Biochemist: Which surface of the target does the binder cover?

Structural biologist: A mixed face of strands, loops and helices on 3-oxo-tetronate 4-phosphate decarboxylase from Eubacteriales. The binder is a 93-residue minibinder. Every structure and binding effect here is computed, not measured.

Biochemist: The target reads: MDANDGNISVKISENQILCTPTGVSKGFMEETGLVKADLWGNALEGEGKPSTEIKMHAMVYRENPDVRAVVHAHPKTATAFAVAGIPLDKPILTEAVVLLGPIPLAPYAVPGTEEVPKSIEPFCRDYNGALLANHGALTWGEDLTKAWFLMEAMEHYAEILYKTLYGIGRANELTVEQVNKLLELYG

The starting binder, our first incumbent, reads: MKKYLSKKSKKKKRKKKKKIKTDKEAVLMLLYFQEFFMEILFSDLDFEEKKKIVEEIVKIIKEEVKILEEDGGEDEKEVKKKLKKKLKKVMKK

Predicted complex (target, then binder):
Amino acid sequence: MDANDGNISVKISENQILCTPTGVSKGFMEETGLVKADLWGNALEGEGKPSTEIKMHAMVYRENPDVRAVVHAHPKTATAFAVAGIPLDKPILTEAVVLLGPIPLAPYAVPGTEEVPKSIEPFCRDYNGALLANHGALTWGEDLTKAWFLMEAMEHYAEILYKTLYGIGRANELTVEQVNKLLELYG
Amino acid sequence: MKKYLSKKSKKKKRKKKKKIKTDKEAVLMLLYFQEFFMEILFSDLDFEEKKKIVEEIVKIIKEEVKILEEDGGEDEKEVKKKLKKKLKKVMKK
Repeated sequence: MDANDGNISVKISENQILCTPTGVSKGFMEETGLVKADLWGNALEGEGKPSTEIKMHAMVYRENPDVRAVVHAHPKTATAFAVAGIPLDKPILTEAVVLLGPIPLAPYAVPGTEEVPKSIEPFCRDYNGALLANHGALTWGEDLTKAWFLMEAMEHYAEILYKTLYGIGRANELTVEQVNKLLELYG
Repeated sequence: MKKYLSKKSKKKKRKKKKKIKTDKEAVLMLLYFQEFFMEILFSDLDFEEKKKIVEEIVKIIKEEVKILEEDGGEDEKEVKKKLKKKLKKVMKK
């Protein structure tokens, strides 16, 4: 447990976000440690040190106007799939199908470069999250609680997929018709 | 049949945008949500237990925001101190 395990942001106006800084120690953070930024990840006030991770958050907000919160973390099992280069896109768990849909794998991006926000650009409108190759995971939603639940759901799904397909040796996938019915009822 | 579409593309009808609450709620949510939710995320609790704890934390934060917004309310420093105590109790395993 430490602050290097991720960062979180919320949209505070149509063109401003508030984000936790990268690398801050654990514990109660003071308000002045938060980074206020525009939708390009440029700091708007003199506090905080924006990073390429804040620019990754900003890309989501720019590409998807319905998003009000973004969560970035390194949950162990989902990160293992990101390292393995395997997306989380098999419909094996009804709750994951309803909450997340398929989870794509964004290509590897050199840390500290513009590749980071660019890597997730294709996924921001049509998905609720993505694996970040060799790095971790990103989820987003209409508020912070939902974005967090998506991150937890992603990790839970990754654990089940690992235990079934790669441990037991078999995972029973829902058919397209079964998935469509779930989405019709709960989507 | 091998892949399915994102449910977001099926729900493209625009919902009415939710207004962001006051800056104070957003700040408090981010300040306390980050530490506690990350700790909960990496815990050994099952999904339902995590959900209950997260919902309780959100409830406590929203209640304290209401206190801060009331006329003649408590000093902000004292409200934050009480909030930290409540949140620490919730985080006891």

Each variant is built on the incumbent, the best design so far, and compared with it. Could the binder replacements Lys3Asp, Lys8Tyr, Lys18Arg and Lys51Leu weaken the interaction?

Structural biologist: Yes, they likely weaken it. Binder Lys8 lay against target Asp126, and Lys51 against target Phe149. The variant has no reliable pose, so contacts can't explain the loss.

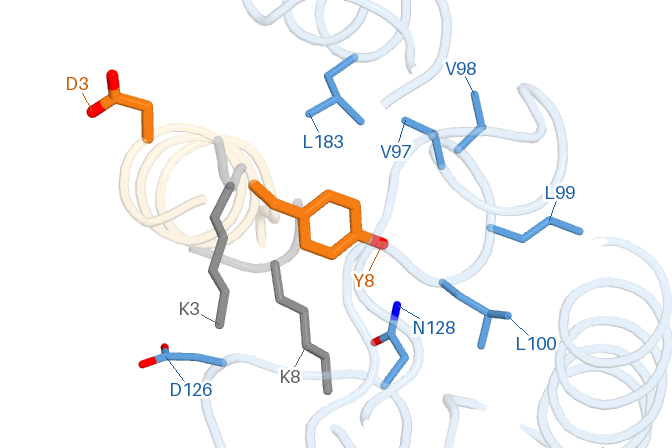
Lys8Tyr and Lys3Asp, laid onto the earlier pose near target Asp126 and Asn128, with old side chains gray, new ones orange and target residues blue. In every panel, a dashed line is a polar contact in that particular model; some don't hold up in repeat predictions, and the text doesn't count them.

Biochemist: After Tyr32Gln, Glu35Ala, Lys80Thr and Lys84Arg, does it bind more or less avidly?

Structural biologist: Less avidly, the prediction says. Alanine can't keep Glu35's hydrogen bond to the backbone of target Gly27. That may contribute, although Arg84 gains one to the backbone of target Met29.

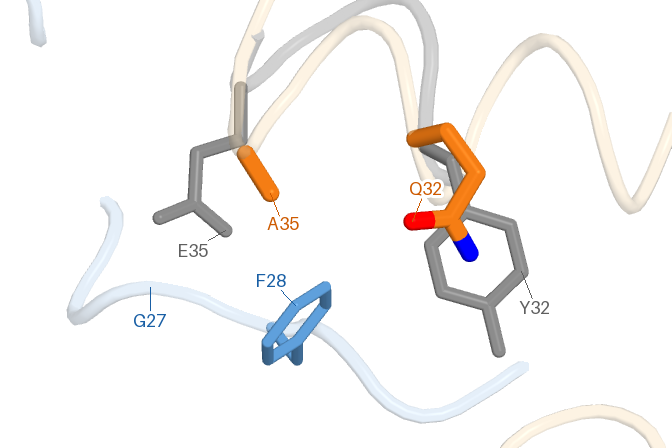
Glu35Ala and Tyr32Gln beside target Gly27 and Phe28.

Biochemist: What's the effect of Tyr4Leu, Leu5Met, Lys8Glu and Lys84Ile?

Structural biologist: Neutral, as modelled, so the incumbent stays. The first helix loses its contacts, including Tyr4's with target Pro91, Val97 and Pro102, which suggests it contributes little.

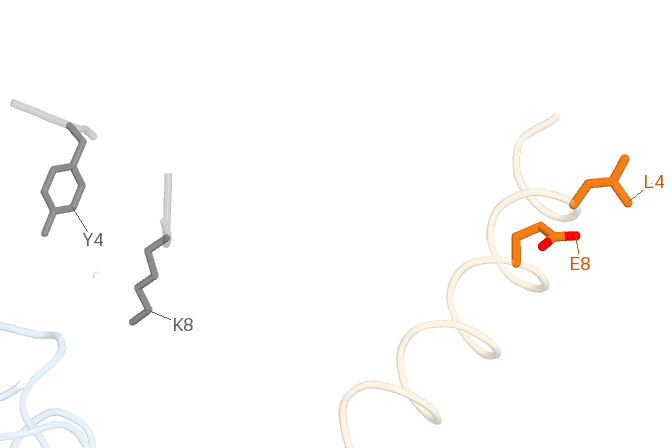
Tyr4Leu and Lys8Glu, with the old binder laid onto the new pose and no target residue close enough to draw.

Biochemist: With Leu30Asn, Ile40Trp, Phe47Leu and Lys84Leu, is binding tightened or loosened?

Structural biologist: Greatly loosened, by the look of the model, and no pose is dependable. Leu30, in the second helix, nestled among target Ile8, Leu18 and Leu34. Polar asparagine plausibly suits that greasy patch poorly.

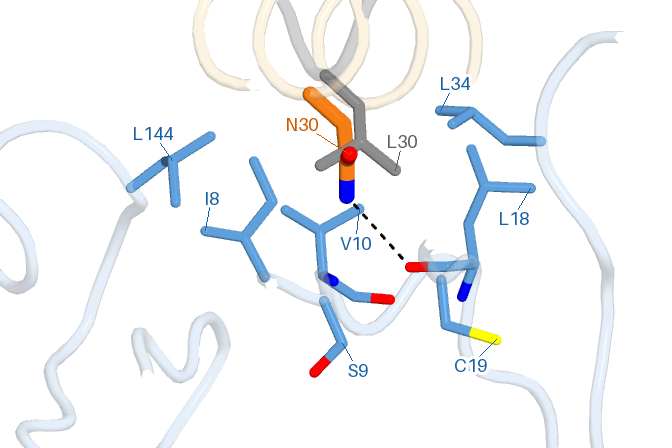
Leu30Asn among target Ile8, Leu18 and Leu34.

Biochemist: Could Leu5Trp, Lys17Asp, Gln34Trp and Val54Tyr weaken the interaction?

Structural biologist: Unlikely; it should stay similar, and none is kept. Trp34 trades a hydrogen bond to target Gly6's backbone for broader packing, while Tyr54 bonds to target Thr145's backbone. The pose shifts, and gains may offset losses.

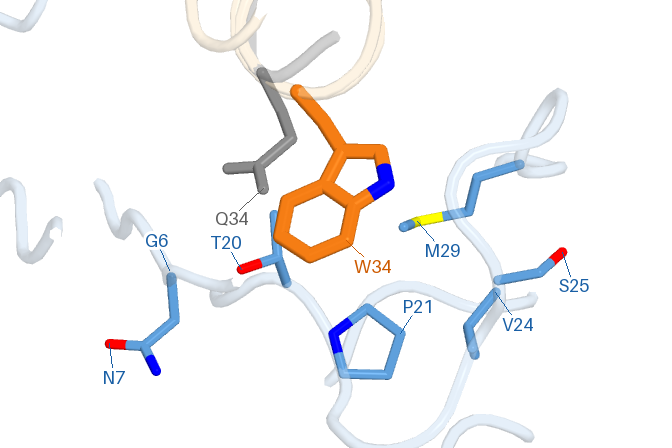
Gln34Trp near target Gly6, Thr20 and Met29.

Biochemist: After Phe33Tyr, Leu41Glu, Phe42Thr and Lys51Ser, is binding more or less avid?

Structural biologist: Less avid, the model suggests, with no trustworthy pose. Leu41 lay against target Trp148, Met151 and Glu152, so glutamate might put a charge against both nonpolar surface and another acid.

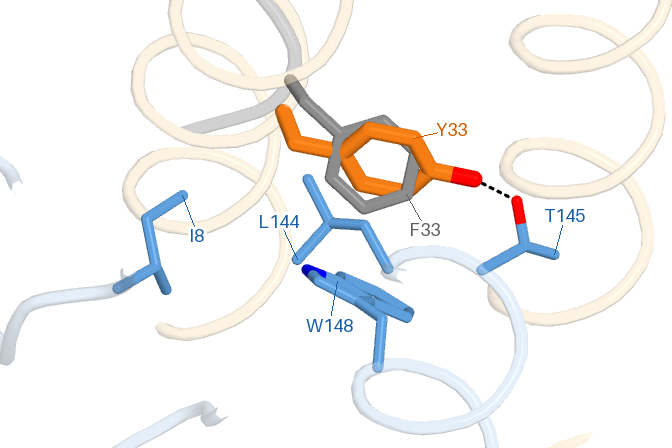
Phe33Tyr near target Ile8, Leu144, Thr145 and Trp148.

Biochemist: What do Lys2Leu, Ile20Phe, Lys21Pro and Lys84Asp do to binding?

Structural biologist: Positive, by prediction, making this the incumbent. In the binder's loop, Ile20 touched target Lys11 and Arg68; the broader Phe20 also covers Ile12, Ser13 and Glu14. Leu2 picks up target Pro102 and Tyr127, and proline may stiffen the loop. They arrive together, so none earns sole credit.

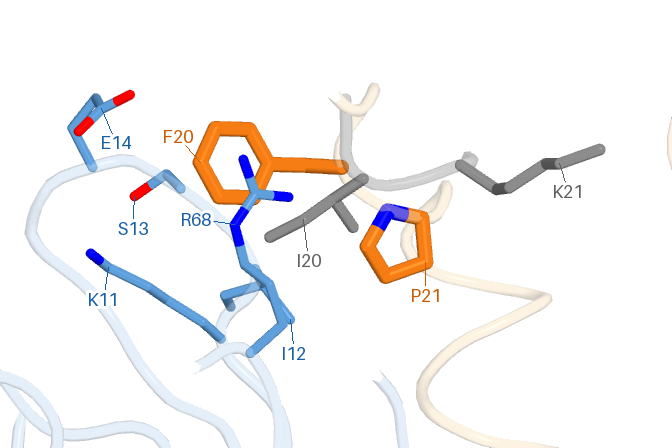
Ile20Phe and Lys21Pro beside target Lys11 to Glu14 and Arg68.

Biochemist: With Tyr4Phe, Phe33Tyr, Gln34Ser and Glu35Lys, is binding tightened or loosened?

Structural biologist: Seemingly neither, as computed, so the incumbent stands. Tyr33 gains a hydrogen bond to target Thr145 but leaves Trp148 and Ile8. Ser34 loses the bond to target Gly6, which appears dispensable.

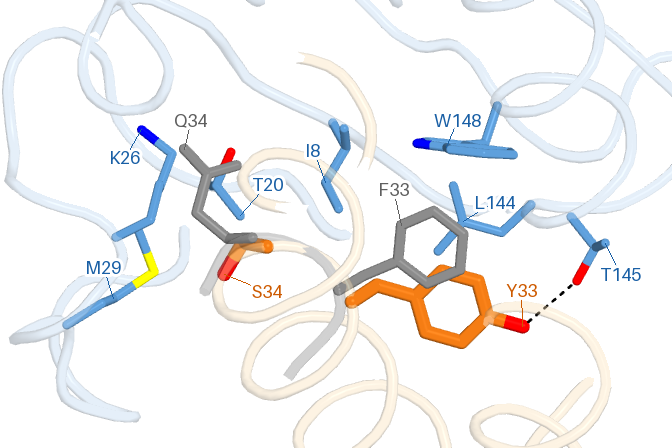
Gln34Ser and Phe33Tyr near target Ile8, Lys26, Leu144 and Thr145.

Biochemist: Could Tyr4Lys, Lys7Arg, Gln34Leu and Lys51Arg weaken the interaction?

Structural biologist: Yes, that is the expectation. Position 4 loses its packing, and Leu34 can't make glutamine's bond to target Gly6. But both losses were tolerated before, so the contacts leave this unexplained.

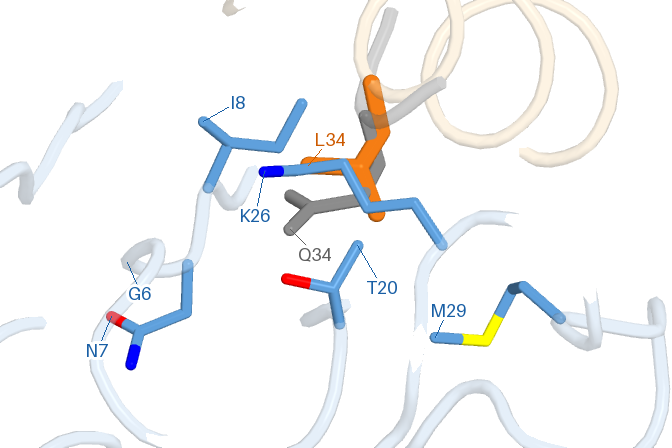
Gln34Leu near target Gly6, Ile8, Thr20 and Lys26.

Biochemist: After Tyr4Met, Phe20Asp, Gln34Arg and Phe42Leu, does it bind more or less avidly?

Structural biologist: Less avidly in the model, and the pose moves. Asp20 forms a salt bridge with target Arg68 but gives up most of the ring's coverage, while Leu42 slips off target Pro75. Charge pairing may not repay the lost packing.

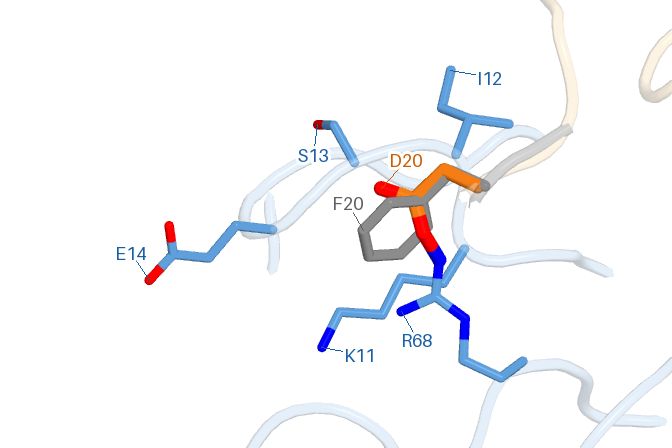
Phe20Asp beside target Lys11, Ile12, Glu14 and Arg68.

Biochemist: What's the effect of Lys17Arg, Phe37Gly, Leu41Phe and Phe42Tyr?

Structural biologist: Positive, as predicted, and this becomes the incumbent. Leu41 touched only target Glu152; Phe41 adds Pro75, Met151 and Glu155. Tyr42, now bearing a hydroxyl, hydrogen-bonds to the backbone at target Asp5 and His74, and Arg17 pairs with target Asp66. Gly37 gives up most of its contact with target Trp148, perhaps making room for Phe41.

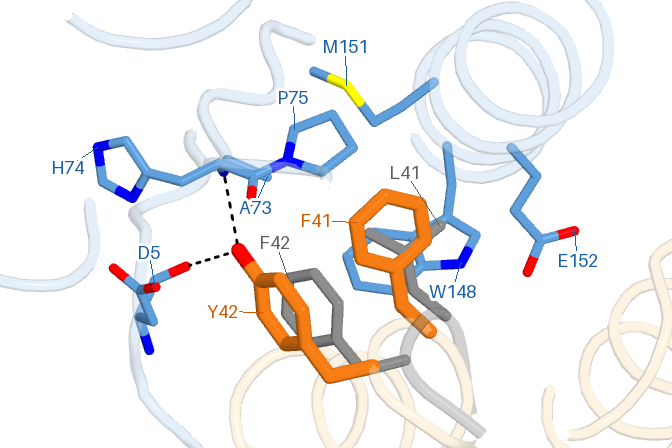
Leu41Phe and Phe42Tyr among target Asp5, His74, Pro75, Met151 and Glu152.

Biochemist: With Leu31Ile, Phe33Trp, Tyr42Val and Phe47Gly, is binding tightened or loosened?

Structural biologist: Much loosened, going by the prediction. Val42 loses tyrosine's hydrogen bonds, Gly47 abandons target Glu152, Ala153 and His156, and Ile31 only grazes the target stretch from Met29 to Glu31. Trp33's wider contact apparently can't compensate.

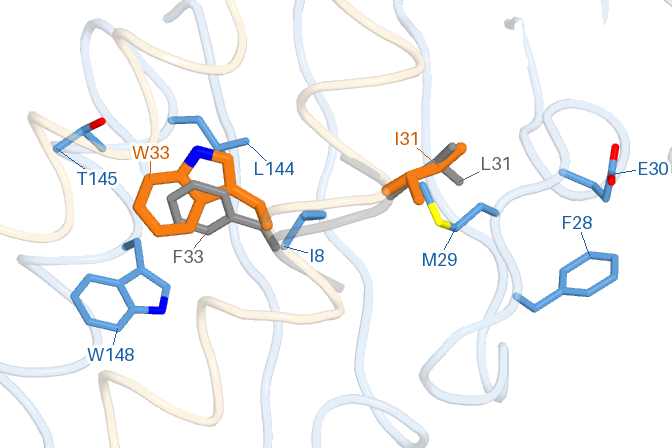
Phe33Trp and Leu31Ile near target Ile8, Met29, Glu30 and Trp148.

Biochemist: Could Leu2His, Lys18Asp, Phe47Leu and Val54Lys weaken the interaction?

Structural biologist: Unlikely; it should stay similar, leaving the incumbent in place. Leu47 keeps phenylalanine's partners in the target's helix, so a ring seems optional there. Asp18 loses a salt bridge to target Asp143, while Lys54 gains one to target Glu152.

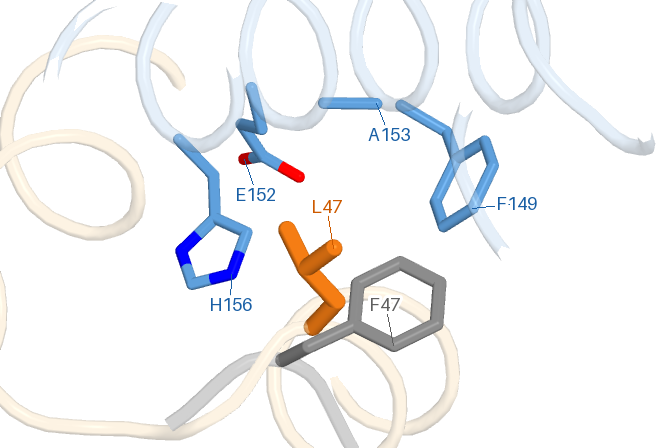
Phe47Leu near target Glu152, Ala153 and His156, with the old binder laid onto the new pose.

Biochemist: After Lys10Trp, Val27Lys, Phe41Tyr and Lys50His, is binding more or less avid?

Structural biologist: Far less avid, as modelled. Tyr41 keeps only a faint touch on target Pro75, so its hydroxyl may not fit where phenylalanine sat. Lys27 also brings charge against nonpolar target Leu18 and Leu34.

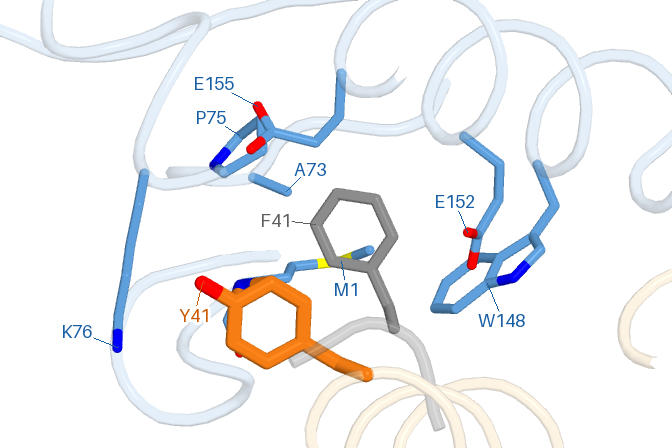
Phe41Tyr near target Pro75, Trp148, Glu152 and Glu155.

Biochemist: And Phe20Glu, Met29Tyr, Leu30Gly and Phe41Ile?

Structural biologist: Negative, and predicted to be strongly so. Gly30 vacates the patch around target Ile8 and Leu18. Glu20 pairs with target Arg68 but sits near the like-charged Glu14, and Ile41 moves to target Ala73 and Trp148, losing Pro75 and Met151. Any of these could be costly.

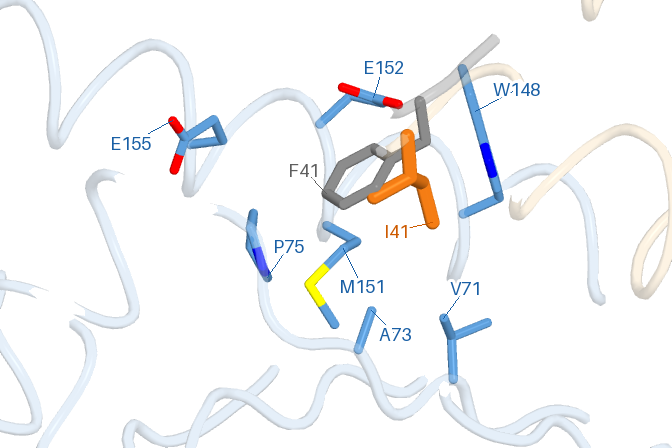
Phe41Ile among target Ala73, Pro75, Trp148 and Met151.

Biochemist: With Phe20Tyr, Met29Gln, Phe33Tyr and Val54Gly, is binding tightened or loosened?

Structural biologist: Loosened, by the look of the prediction. Tyr20 and Tyr33 keep their predecessors' contacts, whereas Gly54, in the third helix, loses target Trp148 and Phe149. Larger residues were tolerated there, so the missing side chain is a plausible cause.

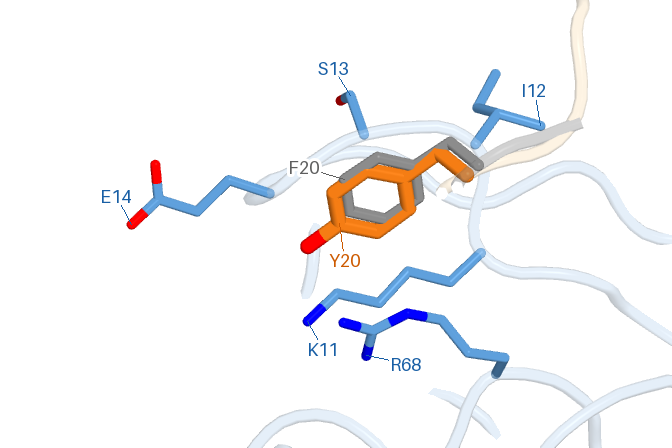
Phe20Tyr beside target Lys11 to Glu14 and Arg68.

Biochemist: Could Leu2Met, Lys7Pro, Phe33Pro and Gln34Arg weaken the interaction?

Structural biologist: Yes, they likely weaken it greatly, and no credible pose emerges. Phe33 lay on target Leu144 and Trp148, and Gln34 bonded to target Gly6 and Thr20. Both prolines fall within binder helices and may disrupt them.

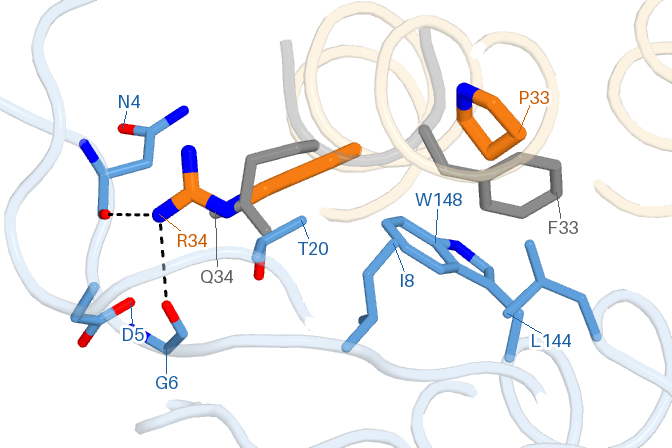
Gln34Arg and Phe33Pro near target Gly6, Thr20, Leu144 and Trp148.

Biochemist: Which design is best overall?

Structural biologist: The incumbent, carrying Lys2Leu, Lys17Arg, Ile20Phe, Lys21Pro, Phe37Gly, Leu41Phe, Phe42Tyr and Lys84Asp. It is predicted to bind far better than the start, with a confidently modelled interface.

Its sequence is: MLKYLSKKSKKKKRKKRKKFPTDKEAVLMLLYFQEFGMEIFYSDLDFEEKKKIVEEIVKIIKEEVKILEEDGGEDEKEVKKKLDKKLKKVMKK

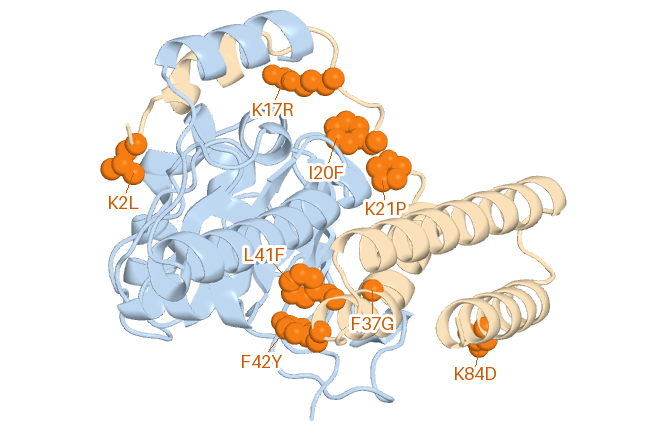
The whole final complex, target pale blue and binder pale orange, with side chains that differ from the start as orange spheres.

Biochemist: So what does this target want from a binder?

Structural biologist: The replacements came in groups, so single positions remain inferences. The predictions favor a largely nonpolar second helix: Leu30 against target Ile8, Leu18 and Leu34, with Val27 and Leu31 alongside, a ring at 33 by target Leu144, and Phe41 between target Pro75 and Met151. Tyr42 adds hydrogen bonds to the target's backbone.

In the binder's loop, they favor a ring at 20 across target Lys11 to Glu14, with Arg17 facing target Asp66. In the third helix, 47 suits phenylalanine or leucine, and 54 needs a side chain reaching target Trp148, while the first helix seems less important. They disfavor acids at 20, polar residues at 30 or 41, small residues at 42, glycine at 30, 47 or 54, and proline within helices.